# Fitting a helical minibinder to a response regulator

How do you grip a surface made mostly of loops, where greasy side chains lie among acidic ones? A binder has to cover the nonpolar patch without burying unpaired charges, and find partners for the polar groups around it. That is the problem posed by this site on a response regulator from Bacteroidota. Every structure and outcome here is a computational prediction, untested by experiment.

Target sequence: MKILIIEDDKIKIERLSNFLETHVIVTKESFQSGMSELKRDHEEYDLLILDMTIPLWEKGLNDLGGNYEQFGGEKILREMKRRKIFLPTILFTMFDVFPTKEGNLTFDEINAIFKDLFTSFYIGAVFYNANEDNWQIDMSDLILELEK

Starting minibinder, 69 residues: MSDAEVAAVLKRLKAQFLQRVKNSEEFNALHGIFKRYYDKMGYNPDSIDPERLLREFDRELDEGLREHQ

The binder initially presents its first two helices and their connecting loop. Its Phe17, Phe27 and Phe34 gather around the target's Phe95, while the far end of helix 2 reaches the target's Asp9 and Ile11. Each variant is built on the running best and compared with it. All replacements are in the binder.

## 1. L10Q

L10Q produces looser predicted binding than the starting design. The binder's Leu10, in helix 1, only grazes the target's Ala130 and Asn131, yet with glutamine there is no reliable model of the complex. So light a contact hardly explains the loss, although leucine may also support the binder's own fold. Leu10 stays.

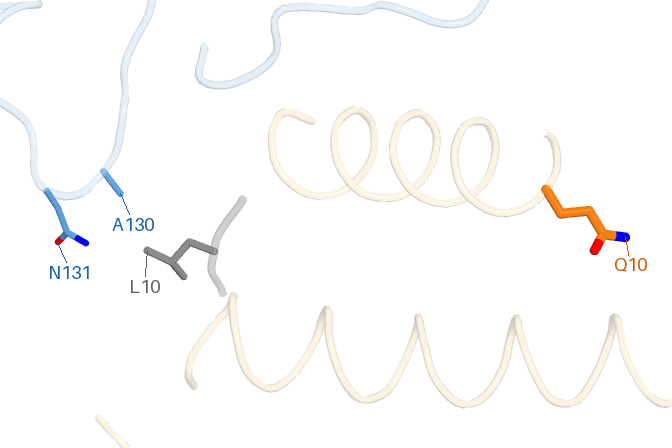
L10Q overlaid on the earlier pose near target Ala130 and Asn131, with the old side chain gray, the new one orange and target residues blue. In every panel, a dashed line is a polar contact in that particular model; the discussion ignores those that don't recur across predictions.

## 2. V21L + Y43M

With V21L + Y43M, the binder is expected to bind less tightly. Its loop residue Val21 brushes the target's Pro99, and Tyr43 in helix 2 rests on the target's Ile11. The variant has no dependable placement. Leucine might crowd the loop, or flexible methionine might cover Ile11 poorly, and both are dropped.

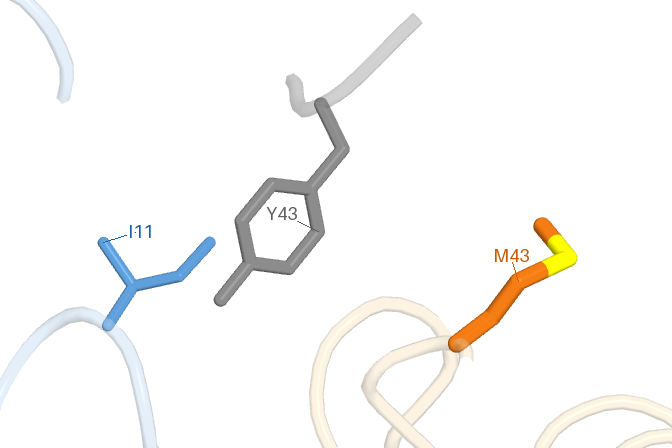
Y43M superimposed on the earlier pose beside target Ile11.

## 3. F27I + F34I + K35R

Carrying F27I + F34I + K35R, the modelled complex appears less stable than the running best. In helix 2, Phe27 lies against the target's Thr53, Phe71, Phe95 and Pro99, Phe34 covers Met94 and Phe95, and Lys35 pairs with Asp9. The variant's position on the target is uncertain. Arginine preserves the charge, so the lost rings are the likelier cause, though nothing here separates them. The starting design stands.

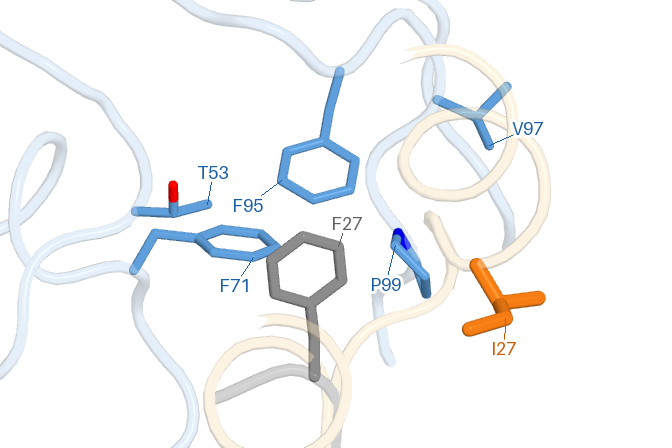
F27I laid onto the earlier pose among target Thr53, Phe71, Phe95 and Pro99.

## 4. V21A + H31Y

The predicted affinity of the V21A + H31Y variant comes out far ahead. The binder's His31, in helix 2, meets only the target's Thr53, whereas Tyr31 also reaches Tyr68 and Phe95. Ala21 skims Pro99 much as valine does.

Nearby, the binder's Leu18 gains the target's Pro99 and Phe27 gains Gln70. Its Ser24 leaves Glu69, Phe71 and Pro99 to hydrogen bond with Gln70. A larger ring bridging the target's aromatics is a plausible source of the gain, but the smaller loop residue may help too. Both replacements enter the running best.

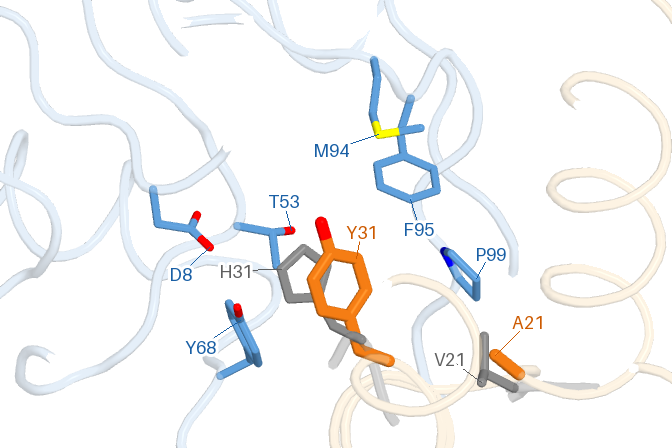
H31Y and V21A with target Thr53, Tyr68, Phe95 and Pro99.

## 5. Y38H

The Y38H mutant should bind the target more avidly than the running best. Tyr38, in the binder's helix 2, touches the target's Met94 and Ala130, while histidine keeps only Met94. The contacts do not explain this gain, though a compact ring may fit more comfortably. His38 is carried forward.

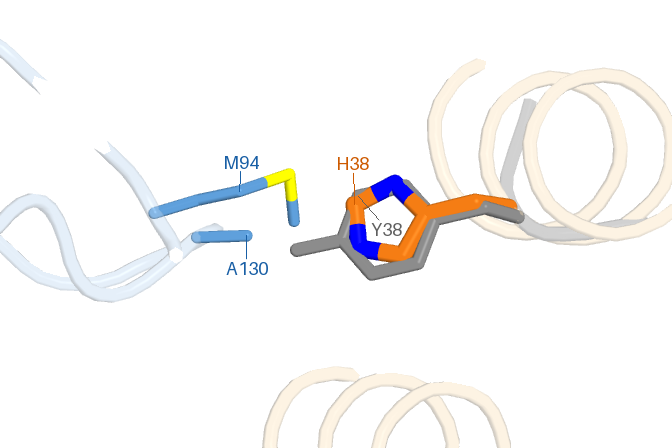
Y38H beside target Met94 and Ala130.

## 6. L18W + A21E + Y31G

For L18W + A21E + Y31G, predicted binding heads sharply downward. The binder's Leu18 sits against the target's Phe95 and Pro99, Ala21 borders Pro99, and Tyr31 spans Thr53, Tyr68 and Phe95. No convincing complex emerges for the variant. Tryptophan adds bulk, glutamate brings charge to a nonpolar spot, and glycine removes a ring while tending to weaken a helix. Any could be responsible, and none is kept.

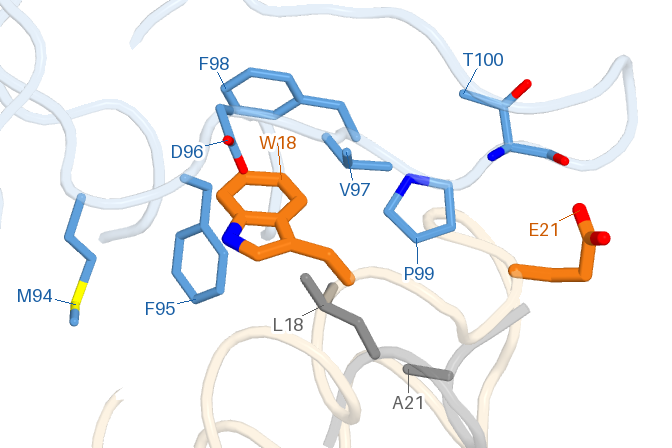
L18W and A21E overlaid on the earlier pose along target Met94 to Thr100.

## 7. S24P + E67A

S24P + E67A produces roughly equivalent predicted binding. At the start of helix 2, where proline is often tolerated, Pro24 trades serine's hydrogen bond to the target's Gln70 for packing on Thr100. The binder's Asn23 loses touch with the target's Lys101. Position 67, in helix 3, has no lasting target contact either way. The hydrogen bond seems replaceable, but the running best is unchanged.

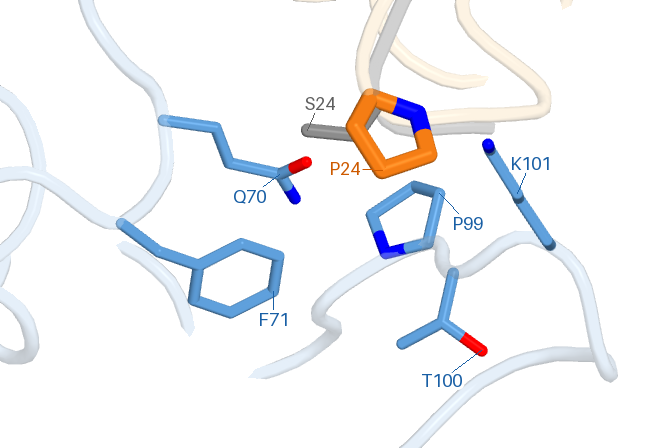
S24P near target Gln70, Thr100 and Lys101.

## 8. D3N + H38Y + G42Q

With D3N + H38Y + G42Q, the binder is expected to bind about as tightly. In helix 1, Asp3 makes a backbone hydrogen bond to the target's Asn131, which Asn3 merely brushes. In helix 2, Tyr38 recovers the target's Ala130, Gln42 packs against Ile11 where glycine scarcely reaches, and Lys35 settles against Asp9. Since histidine beats tyrosine in variant 5, gains and losses may be cancelling here. None is adopted.

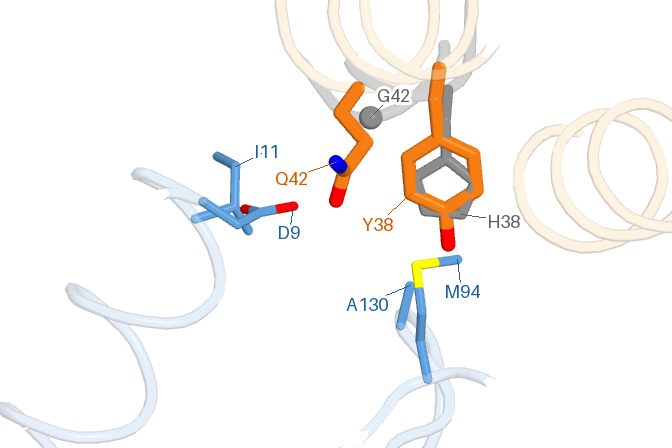
H38Y and G42Q with target Asp9, Ile11, Met94 and Ala130.

## 9. K14N

Carrying K14N, the predicted complex appears less stable than the running best. The binder's Lys14, in helix 1, hydrogen bonds to the backbone of the target's Met94 and lies against Phe95. Asparagine keeps the bond but loses the packing. This suggests that lysine's long carbon chain matters, although its charge could as well. Lys14 remains.

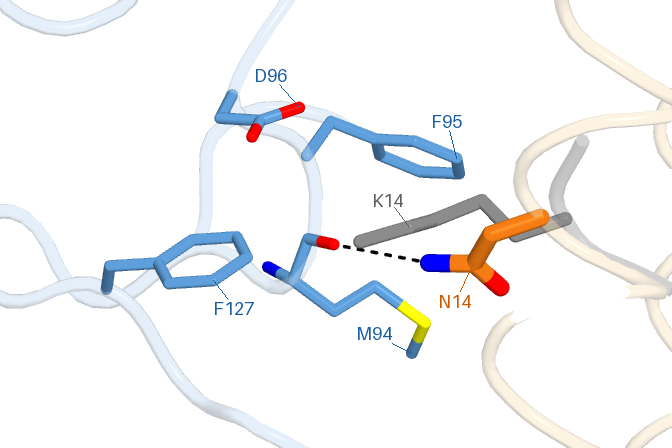
K14N beside target Met94, Phe95 and Asp96.

## 10. Y31F + D39H + Y43R

The computed affinity of the Y31F + D39H + Y43R variant comes out ahead. Phe31 retains tyrosine's partners, the target's Thr53, Tyr68 and Phe95. Further along helix 2, Asp39 sits close to the like charge of the target's Asp9, whereas His39 removes that pairing and packs on Ile11. Arg43 keeps tyrosine's contact with Ile11 and adds a salt bridge to Glu14, and the binder's Lys35 gains packing on Asp9.

A better charge match to this acidic edge is the natural reading, though no replacement is tested alone. All three join the running best.

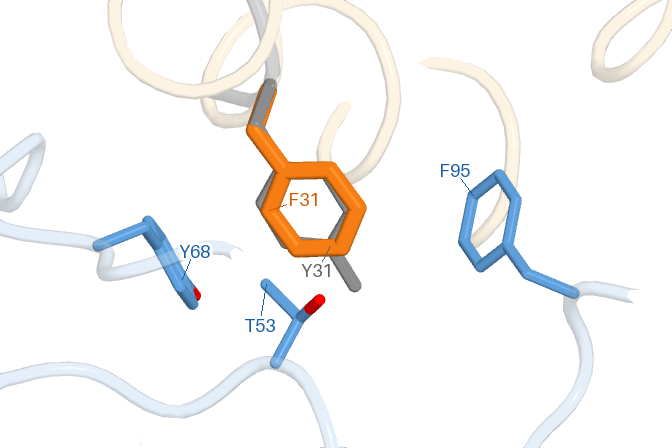
Y31F among target Thr53, Tyr68 and Phe95.

## 11. S24P + E25D + F31Y

The S24P + E25D + F31Y mutant should bind much as the running best does. Pro24 gives up the hydrogen bond to the target's Gln70 and leans on Thr100 and Lys101. The shorter Asp25 loses glutamate's salt bridge to Lys101, and the binder's Asn23 also leaves that lysine. Tyr31 keeps phenylalanine's contacts. Either ring seems acceptable, and proline's packing may offset the lost polar interactions. The running best holds.

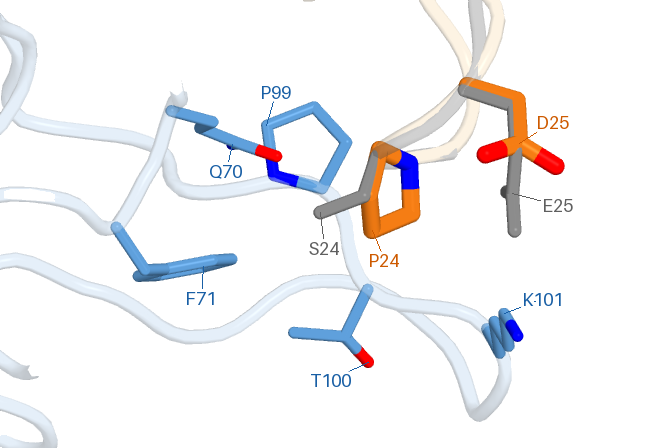
S24P and E25D near target Gln70, Thr100 and Lys101.

## 12. L10V + S24D

For L10V + S24D, the predicted direction of binding is steeply downward. Val10 still touches the target's Ala130. Asp24 still hydrogen bonds to Gln70 and adds packing on Phe71. Elsewhere, the binder's Asn28 and Lys35 gain the target's Tyr68, and Lys35 pairs with Asp8.

However, helix 1 loses its bonds from Asp3 to the target's Asn131 and from Lys11 to Glu132, and Arg43 leaves Ile11. The binder appears to shift, perhaps because valine suits helices less well or because aspartate sits near the target's Glu69. Neither is retained.

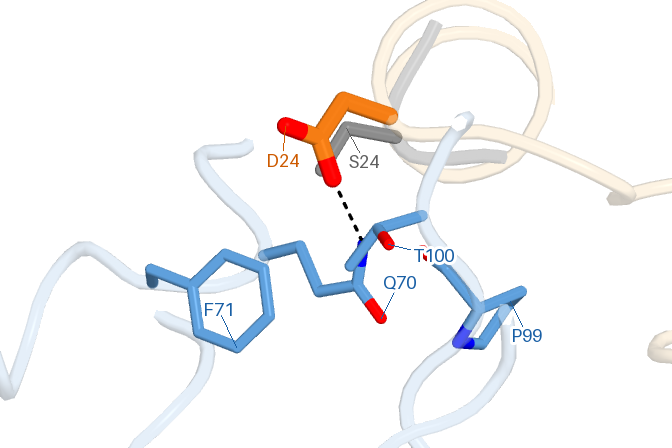
S24D beside target Gln70, Phe71 and Pro99.

## 13. L10I + S24H + K35L

L10I + S24H + K35L produces much looser predicted binding. Ile10 keeps the target's Ala130, and His24 hydrogen bonds to Glu69 as well as Gln70. Leu35 packs on Asp9 and Tyr68 but cannot form lysine's salt bridge to Asp9.

The binder's His38 picks up the target's Asp9 and Ile11, and Asn28 picks up Tyr68. Yet Asn23 leaves the target's Lys101, and helix 1 again loses its bonds to Asn131 and Glu132. That repeat hints at a cost of branching near the backbone at position 10, though the other replacements cloud the comparison. All are discarded.

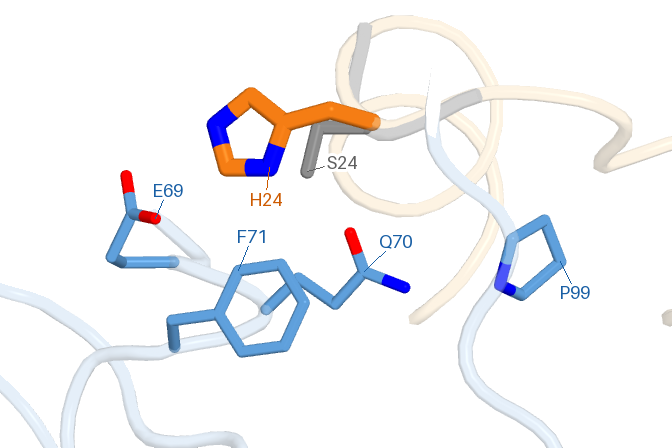
S24H near target Glu69, Gln70 and Phe71.

## 14. F17K + R43Y

With F17K + R43Y, the binder is expected to bind far less tightly. Its Phe17, in helix 1, packs on the target's Phe95, and Arg43 engages Ile11 and Glu14. The variant cannot be placed with confidence. Tyrosine forfeits the salt bridge, but earlier designs accommodate it, so a charged lysine in the aromatic cluster is the stronger suspect. Neither is kept.

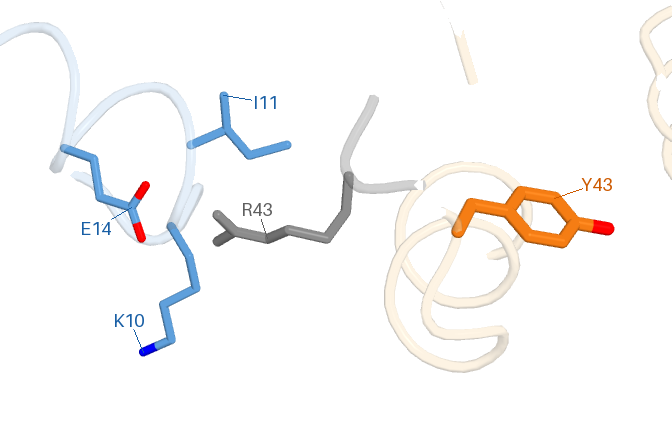
R43Y superimposed on the earlier pose near target Lys10, Ile11 and Glu14.

## 15. H38V

Carrying H38V, the modelled complex appears far less stable than the running best. His38 rests on the target's Met94, while valine makes no steady contact. The binder's Lys11 also loses the target's Glu132, although Asn28 gains Tyr68. Histidine and tyrosine both reach Met94, so valine is probably too short, and it may strain the helix too. His38 stays.

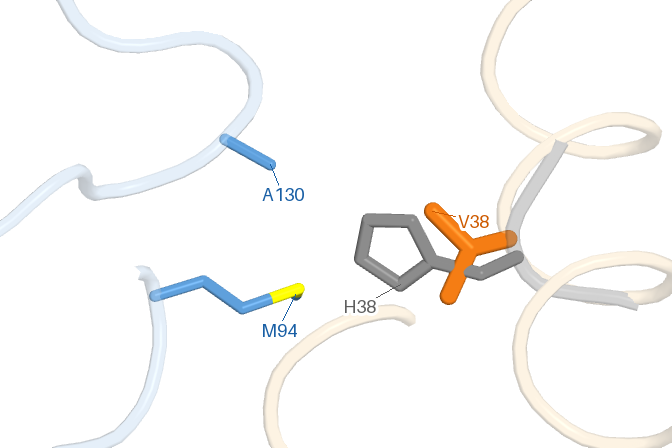
H38V beside target Met94 and Ala130.

## 16. F31L + F34L

The predicted affinity of the F31L + F34L variant comes out far behind. Leu31 meets the same target residues as phenylalanine, while Leu34 keeps Phe95 but loses Met94. The binder's Lys35 trades packing on the target's Asp9 for Tyr68 and a salt bridge to Asp8. Its His39 leaves Ile11, and Asp3 loses Asn131. Leucine probably covers this patch less fully than a flat ring, though the loss cannot be assigned to either position. Both phenylalanines remain.

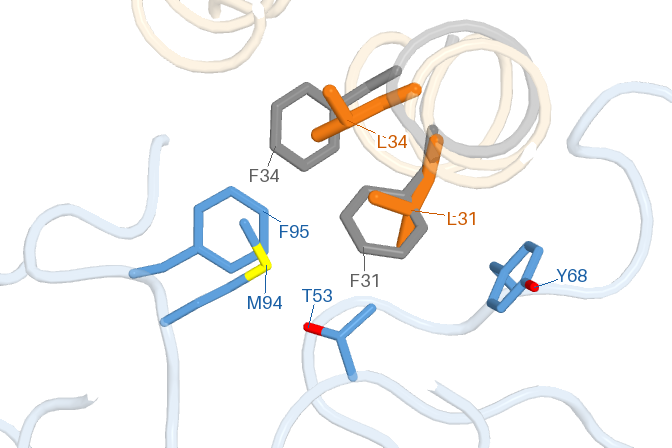
F31L and F34L with target Thr53, Tyr68, Met94 and Phe95.

## What this target wants

The overall best is variant 10, which differs from the start by V21A + H31F + Y38H + D39H + Y43R. It is predicted to bind far better, with a confidently modelled interface.

Final sequence: MSDAEVAAVLKRLKAQFLQRAKNSEEFNALFGIFKRYHHKMGRNPDSIDPERLLREFDRELDEGLREHQ

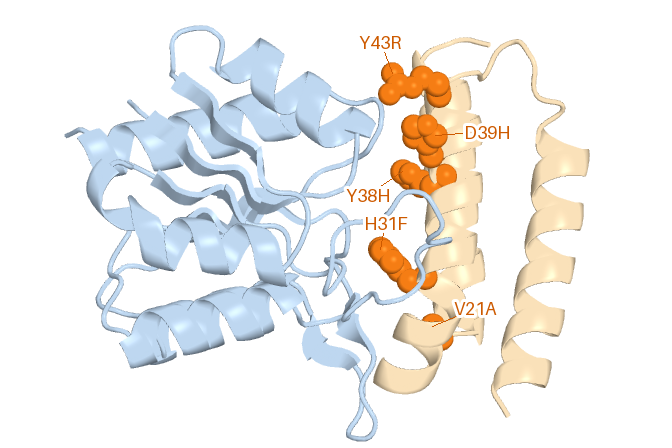
The final complex, with the target pale blue, the binder pale orange and side chains that differ from the start as orange spheres.

The predictions favor a nonpolar cluster around the target's Phe95: phenylalanine at binder positions 17, 27 and 34, phenylalanine or tyrosine at 31, and leucine at 18, with a small alanine nearby at 21. Much of that evidence comes from combined replacements. Single replacements support Leu10, the long Lys14, and a ring at 38 that reaches the target's Met94, preferably histidine.

Along the target's Asp9, Ile11 and Glu14, they favor binder Lys35, His39 and Arg43, which combine packing with compatible charge. Position 24 accepts serine or proline, while aspartate and histidine there appear only in much weaker predicted binders.

They argue against shrinking the central rings, putting charge into the cluster, shortening positions 14 or 38, or facing the target's Asp9 with another acid. New contacts at the rim offer little in these predictions when helix 1 or the aromatic core loses its seating.